Mutations at the interface of a nanobody with a PB1 domain-containing protein

The target was a PB1 domain-containing protein from Gongylonema pulchrum, with the sequence: MTMTTDASSSCIGIKWNHFGLFRRFQIPLSDAPERDIYKELLAKISTSVPDFSGRLAWKDEDGDMICFSSADEMRAAIAMCGDRLFRIHTIKGQHYLG

The starting nanobody, numbered sequentially rather than by an antibody scheme, was: QVQLQESGGGLVQAGGSLRLSCAASGNTDGIDLVGWYRQAPGKEREFVAAILWSGSTYYADSVKGRFTISRDNAKNTVYLQMNSLKPEDTAVYYCASGIPRYWGQGTQVTVSS

Predicted structure:
């Protein structure tokens, strides 16, 4: 049996809904646990909205808005979505550095 | 590069158990998350369970209480213990690492009534 890993994407696509204004960008993927993909997401967001202070959430299977504020929470959310496009939303409040 | 190889699939009667294994090889340093996904014929792939490097585990609602994900870091292997299997669990099961970036080839699980 031949095993071949499909590495067709080295990035995760992000679709960010900032109060009805949508932006798309990508975040490079790394398996390294020391890489803080949540801080990288915040850095990308800050490029478009300097001094961004909102909270970020994703929508689960039940339609509930689930906040995330750490690399672990972000990785788990992406895994649970099962989609190459991670859809996130700004909601009122201040984000936390995880 | 990371290579993933699933094993442990097979035919089992409803109510039975199987344990799937996902052995990782290659440059496995820093793999933060391993997940299991499944795809039944004519259906979309769906999330089953994940284990993070931190040890945190996550499960789809349809398998909570029946499936348990675990990891043996010495063997670079992640396990999915599947108990109380139902015909609805019939699918090809895939392991994947990263978000997800690397996929195994799949292992068939068939649950007969």
């Amino acid at each position: 049996m031949t095993m071949t890993t499909d590495a067709s994407s080295s990035c995760i696509g992000i679709k960010w809904n900032h109060f009805g204004l949508f932006r798309r960008f990508q975040i490079p993927l790394s398996d390294a646990p020391e890489r803080d993909i949540y801080k990288e997401l915040l850095a990308k967001i800050s490029t478009s909205v300097p001094d961004f202070s909102g909270r970020l959430a994703w929508k689960d299977e039940d339609g509930d808005m689930i906040c995330f504020s750490s690399a672990d929470e972000m990785r788990a959310a992406i895994a649970m979505c099962g989609d190459r496009l991670f859809r996130i939303h700004t909601i009122k409040g201040q984000h936390y550095l995880g | 590069q990371v290579q993933l190889q699933e094993s442990g699939g097979g035919l089992v009667q409803a109510g039975g158990s199987l344990r799937l294994s996902c052995a990782a090889s290659g440059n496995t340093d820093g793999i933060d998350l391993v997940g299991w996904y499944r795809q039944a014929p004519g259906k979309e792939r769906e999330f089953v369970a994940a284990i993070l490097w931190s040890g945190s585990t996550y499960y789809a609602d349809s398998v909570k209480g029946r499936f348990t994900i675990s990891r043996d870091n010495a063997k670079n292997t992640v396990y999915l213990q599947m108990n109380s299997l139902k015909p609805e669990d019939t699918a090809v099961y895939y392991c994947a690492s990263g978000i997800p970036r690397y996929w195994g080839q799949g292992t068939q699980v068939t649950v007969s009534s």

All structures and effects reported here came from computational prediction, not from measurement.

The first mutant, P100L, was predicted to bind far more strongly than the starting design. Pro100, in the binder's CDR3, had made no consistent contact. Leucine lay against target Gly82, Asp83 and Arg84 and formed a backbone hydrogen bond with Arg84, while the pose shifted and binder Trp53 left target Pro33. Unlike proline, leucine offers a backbone NH and a projecting hydrophobic side chain, either of which could have helped it engage this loop. The mutant became the baseline, the design on which further mutations were made and against which they were judged.

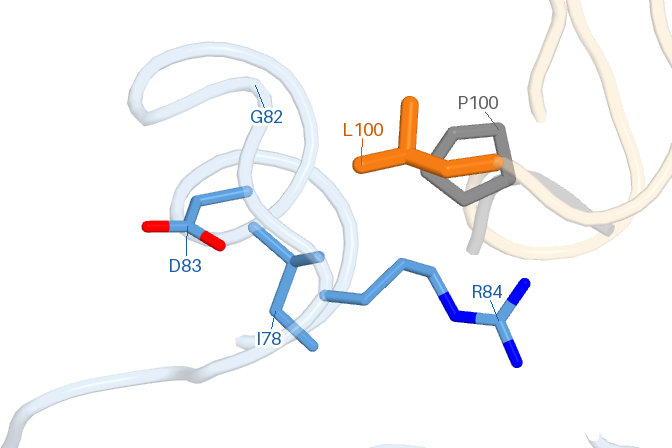
P100L beside target Ile78, Gly82, Asp83 and Arg84, with the old side chain in gray, the new one in orange and target residues in blue. The close-ups each come from a single predicted structure, whose polar contacts are dashed; the description keeps to bonds found in a majority of the models.

The D32N/W53Y/I99V mutant looked about equal to the baseline in the model. In CDR1, Asp32 had formed a salt bridge with target Arg75 but sat near the like charge of target Asp72. Asparagine gave up the bridge, stayed against Arg75, hydrogen-bonded to Asp72 and met target Asp31, so losses and gains may have cancelled. Neither residue at binder position 53 made a lasting contact, and Val99 touched target Leu29 and Ile78 as isoleucine had. The baseline was retained.

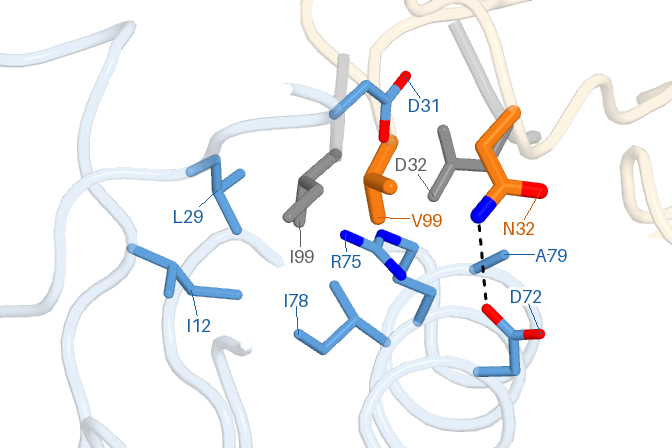
I99V and D32N with target Leu29, Asp31, Asp72, Arg75 and Ile78.

For D32Y/I99L, the computed binding was stronger than that of the baseline. Binder Tyr32 replaced the salt bridge with ring packing against target Pro33, Asp72 and Arg75, and hydrogen-bonded to Asp72. A neutral aromatic ring can lie along an arginine without repelling the neighbouring acid. Binder Leu99 kept target Leu29 and exchanged Ile78 for Arg75. The gain could not be divided between the mutations, and both entered the baseline.

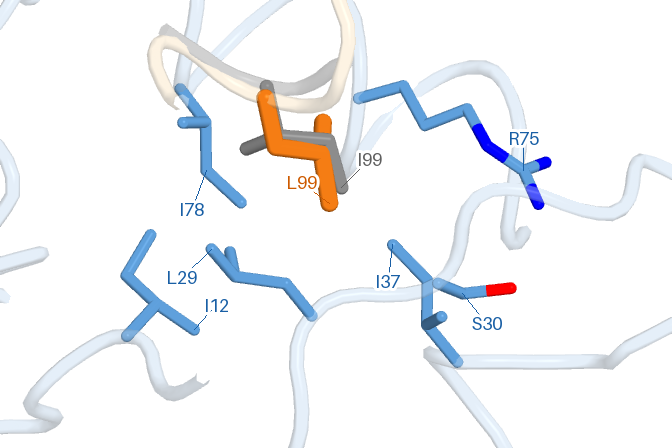
I99L among target Ile12, Leu29, Ile37, Arg75 and Ile78.

G30S/V34I/G98D was predicted to strengthen binding. In CDR3, Gly98 had only grazed target Leu29 and Asp31, whereas aspartate formed a salt bridge with target Arg75, supplying the counter-charge once provided by binder Asp32. In CDR1, Ser30 settled against target Asp31, and position 34 remained without a stable contact. Binder Arg101 also gained a hydrogen bond to the backbone of target Ser30, while Tyr32 lost its bond to target Asp72. The salt bridge was a plausible source of the gain, although this mutant did not isolate it. All three mutations were carried forward.

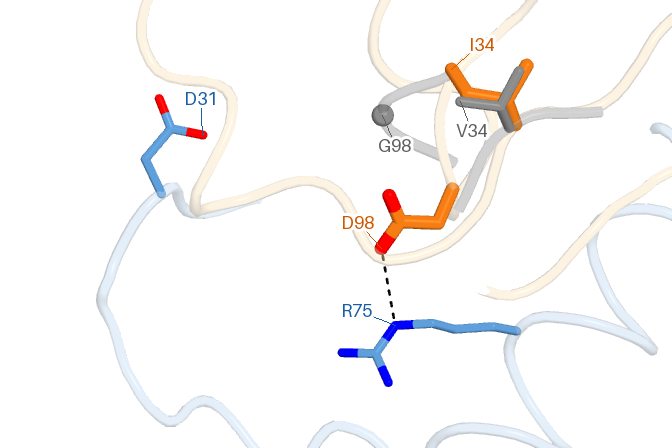
G98D and V34I with target Asp31 and Arg75.

R101P looked like a large step backward in the prediction. Binder Arg101 had rested on target Leu29 and Ser30, hydrogen-bonded to the Ser30 backbone and paired with Asp31. Proline, which has neither a charge nor a hydrogen-bond donor, only brushed target Arg84. The pose moved, and binder Leu52 and Asp98 lost their packing on target Arg75, as Leu99 did on Ile37. New hydrogen bonds from binder Tyr32 and Ser54 to target Asp72 evidently did not compensate, and the mutation was discarded.

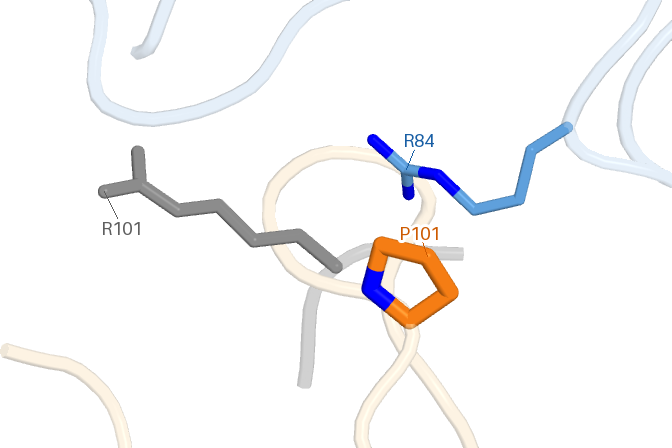
R101P near target Arg84, with the old binder superposed on the new pose.

The L33P/Y58V variant was computed to bind much less strongly than the baseline. Binder Pro33 touched target Arg75 and Ala79 as leucine had, but the smaller Val58 in CDR2 kept only Met80 and no longer reached Ala76. Binder Tyr32, Leu52 and Asp98 all lost their packing on target Arg75, while Leu52 moved to Ala76 and Leu99 to Arg75 and Ile78. Proline may have distorted CDR1, and valine probably covered less of the target helix. Neither was kept.

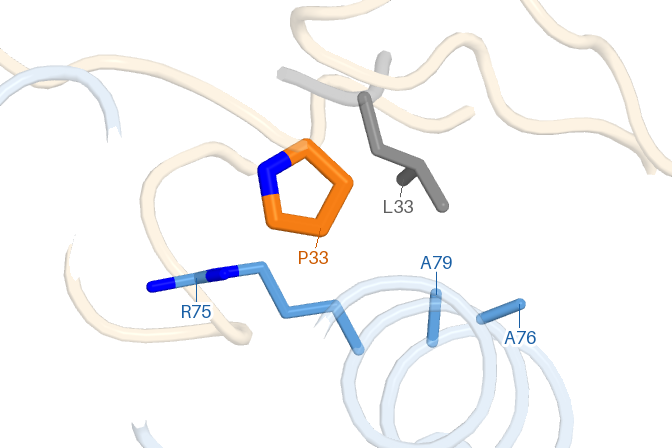
L33P against target Arg75, Ala76 and Ala79.

Y32I/L52M/L99G was expected to make binding far weaker. No reliable pose emerged, so only the former contacts could be considered. Binder Tyr32 had lain on target Arg75, Leu52 on Asp72 and Arg75, and Leu99 on Leu29 and Ile37. Glycine removed a hydrophobic side chain from a hydrophobic patch and probably loosened CDR3, but the other two mutations could also have been responsible. The baseline was unchanged.

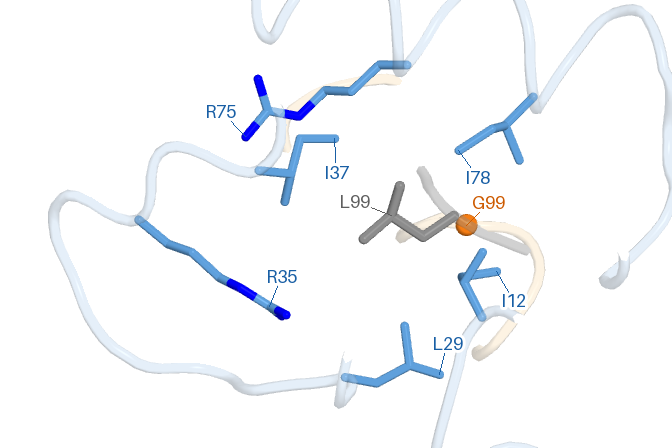
L99G near target Leu29, Ile37, Arg75 and Ile78, with the variant placed on the earlier design's pose.

The N27R/L33P mutant appeared to be a step backward in the model. Binder Asn27 had hardly reached target Asp31, and arginine formed a salt bridge with it. Pro33 again retained target Arg75 and Ala79, but binder Tyr32, Leu52 and Asp98 lost their packing on Arg75 just as in L33P/Y58V. The recurrence pointed to proline as the cause of that rearrangement, although L33P was never tested alone. Despite its added salt bridge, the mutant was set aside.

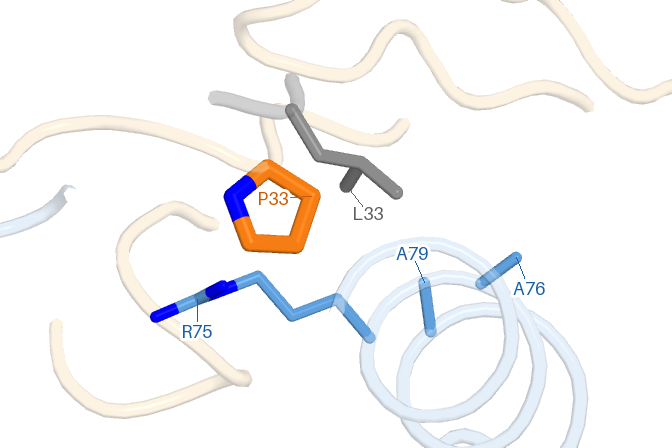
L33P with target Arg75, Ala76 and Ala79.

With D98G, predicted binding fell far below that of the baseline. This reversion removed the salt bridge to target Arg75 and left a glycine that only skimmed target Asp31. Binder Ser30, Leu52 and Leu99 lost their packing on target Asp31, Arg75 and Ile37, respectively, although Leu99 picked up Arg75. Because G30S and V34I were still present, the result supported Asp98 as the main contributor among those three mutations, and it was retained.

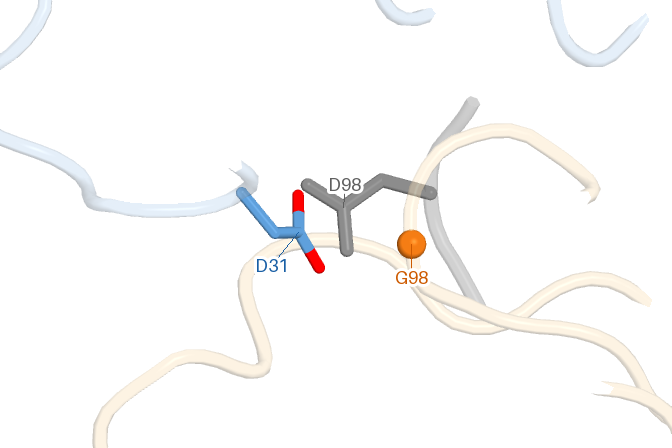
D98G near target Asp31, with the old binder superposed on the new pose.

On the prediction for Y32F/Y58E/Y102L, binding would be much weaker, and the complex could not be modelled with confidence. Phenylalanine preserved the ring that binder Tyr32 had laid on target Arg75. The other mutations were more drastic: Glu58 put a charge where tyrosine had covered nonpolar target Ala76 and Met80, and Leu102 lacked the hydroxyl with which tyrosine could hydrogen-bond to target Asp31. These two were the likelier causes, though none was isolated, and the baseline stood.

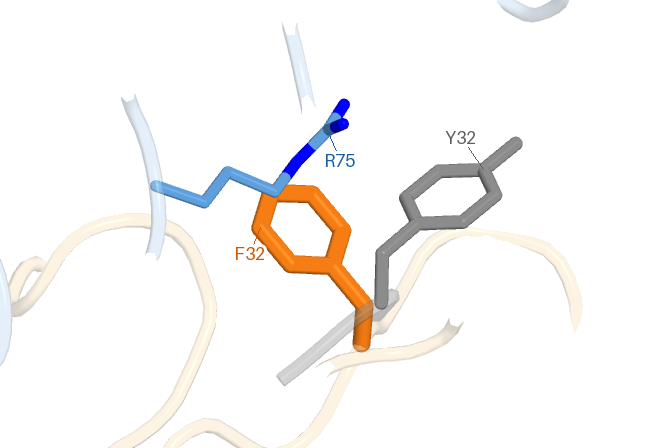
Y32F beside target Arg75, with the variant placed on the earlier design's pose.

S30G/Y32D/L100P looked like a severe setback in the model and yielded no dependable pose. It restored three starting residues, giving up the side chains that had packed on target Asp31, Arg75 and the stretch from Ile78 to Arg84. The loss agreed with the earlier benefit of P100L, and binder Asp32 may also have been unfavourable with Asp98 already serving target Arg75. The reversions were not adopted.

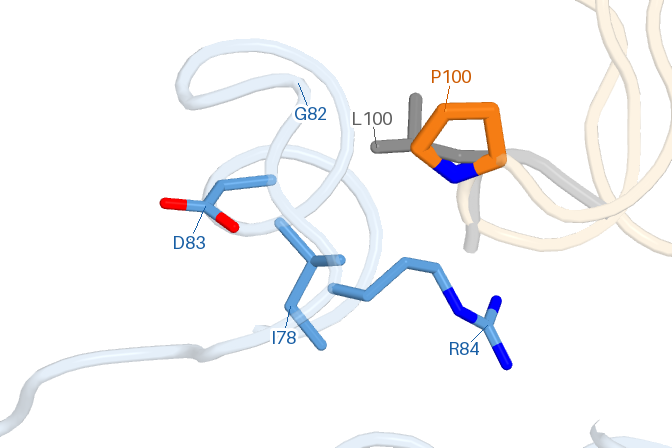
L100P with target Ile78, Gly82, Asp83 and Arg84.

The D98Y variant was predicted to bind far less strongly than the baseline. Binder Tyr98 lay against target Leu29 and Asp31 instead of pairing with Arg75, and binder Leu52 and Leu99 lost target Arg75 and Ile37. Since glycine and tyrosine both fared badly, the position seemed to need the charge pairing, which bulk could not replace. Aspartate stayed.

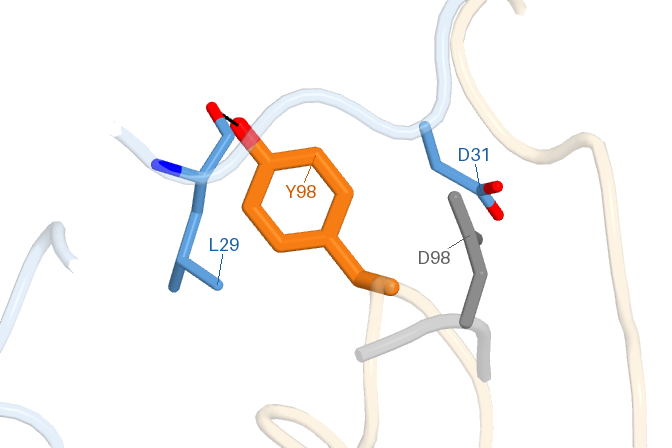
D98Y near target Leu29 and Asp31, with the old binder superposed on the new pose.

L100E was computed to weaken binding greatly. Binder Leu100 had packed on target Ile78, Gly82, Asp83 and Arg84, with a backbone hydrogen bond to Arg84. Glutamate formed no salt bridge with that arginine and instead touched target Thr5 in a shifted pose. Binder Phe47, Leu52 and Tyr58 lost target Ala79, Arg75 and Met80, while Trp53 and Ser54 gained Pro33 and Asp72. Glutamate also has a backbone NH, so leucine's advantage probably depended on its nonpolar side chain, and leucine was kept.

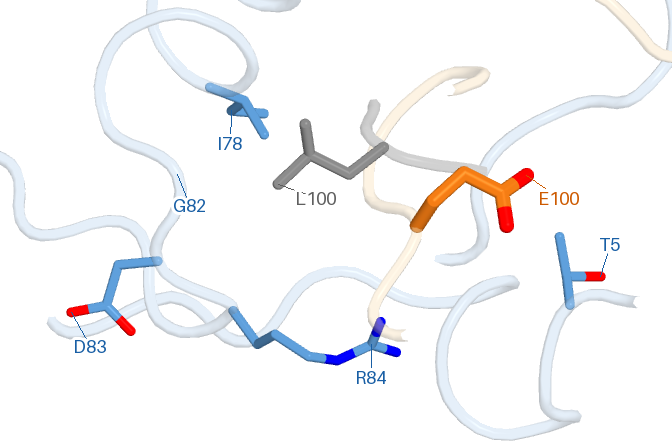
L100E with target Thr5, Ile78, Gly82, Asp83 and Arg84.

The L33Y/L100N mutant looked much poorer than the baseline in the prediction, and its placement on the target was uncertain. Tyrosine may have been too bulky where binder Leu33 had met target Arg75 and Ala79, and asparagine too short and polar to replace Leu100 against target Ile78. Their effects could not be separated, and neither was taken forward.

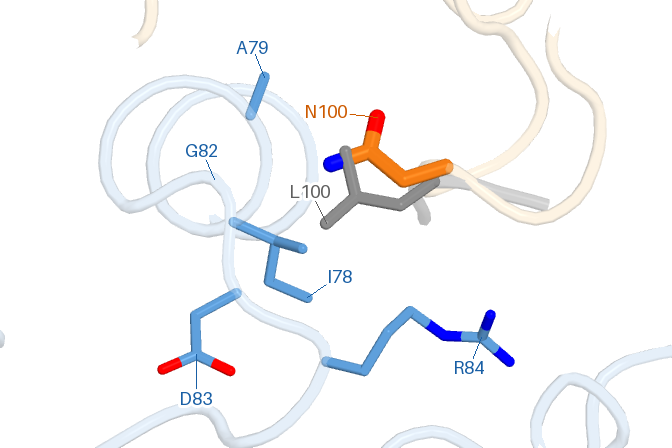
L100N near target Ile78, Gly82, Asp83 and Arg84, with the variant placed on the earlier design's pose.

For S54W/D98E/Y102R, modelled binding was far weaker, with no trustworthy pose. Tryptophan added bulk where binder Ser54 had only grazed target Asp72. Glu98 preserved the charge that had paired with target Arg75 but lengthened its reach, and Arg102 replaced a tyrosine hydrogen-bonded to target Asp31. The former contacts did not reveal which change was at fault, and the baseline remained.

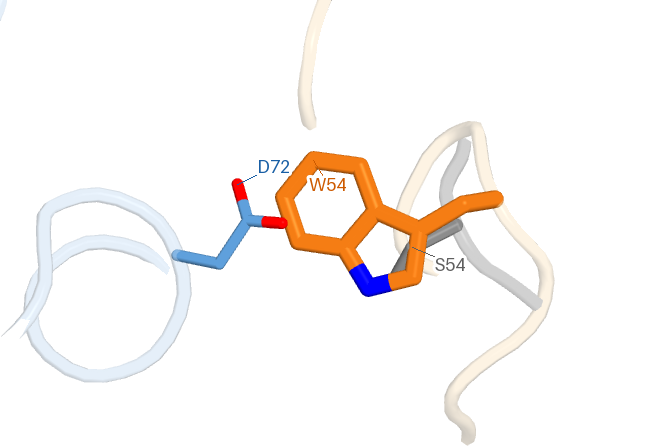
S54W beside target Asp72, with the variant placed on the earlier design's pose.

L52F/L100M/R101P was also expected to reduce binding sharply, and the model could not place it reliably. R101P had been very damaging alone, and the loss of the arginine's contacts with target Leu29, Ser30 and Asp31 could have sufficed here. Little could therefore be inferred about binder Phe52 near target Asp72 and Arg75, or about Met100 as a hydrophobic substitute for leucine. The mutant was not retained.

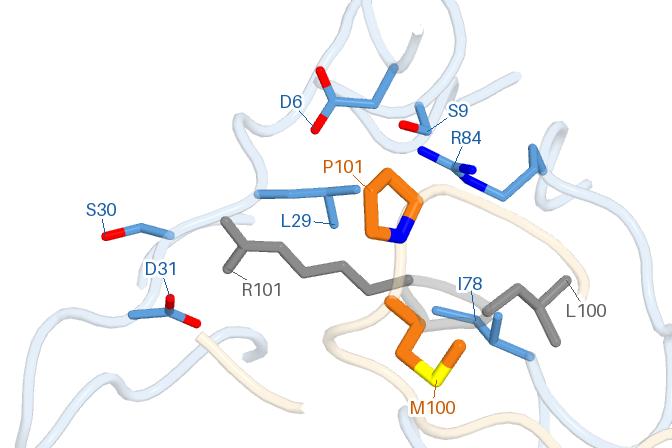
L100M and R101P near target Leu29, Ser30, Asp31, Ile78 and Arg84, with the variant placed on the earlier design's pose.

The best design overall was G30S/D32Y/V34I/G98D/I99L/P100L, which had a confidently modelled interface and was predicted to bind far more strongly than the starting nanobody. Its sequence was: QVQLQESGGGLVQAGGSLRLSCAASGNTDSIYLIGWYRQAPGKEREFVAAILWSGSTYYADSVKGRFTISRDNAKNTVYLQMNSLKPEDTAVYYCASDLLRYWGQGTQVTVSS

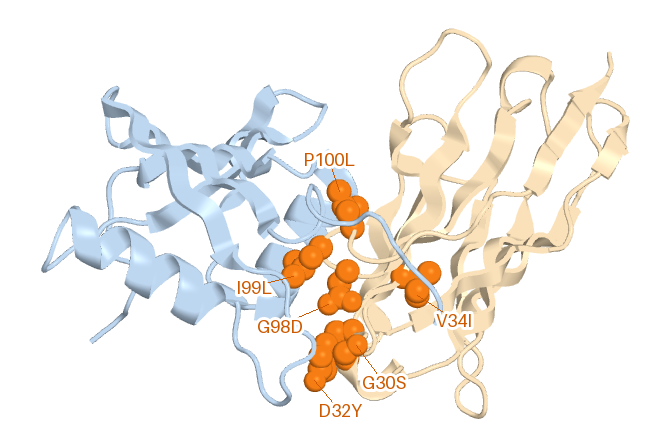
The whole final complex, with the target in pale blue, the binder in pale orange and side chains that differ from the start as orange spheres.

The predictions favoured a binder whose CDR3 combined charge pairing with hydrophobic packing. Single mutations gave the firmest support for aspartate at binder position 98 opposite target Arg75, leucine at 100 against target Ile78 and the Gly82 to Arg84 loop, and arginine at 101 against the Leu29 to Asp31 loop. Combined mutants gave weaker support for an aliphatic residue at binder position 99 near target Leu29 and Ile37, a hydrogen-bond donor at 102 for target Asp31, and Tyr32, Leu33 and Leu52 around target Arg75. Binder Tyr58 and the unmutated framework residues Tyr37 and Phe47 covered the nonpolar helical surface of target Ala76, Ala79 and Met80. The predictions disfavoured proline at binder positions 100 and 101, glutamate at 100, and glycine or tyrosine at 98. Less certainly, they disfavoured proline at 33, glycine at 99, and a small or charged residue at 58.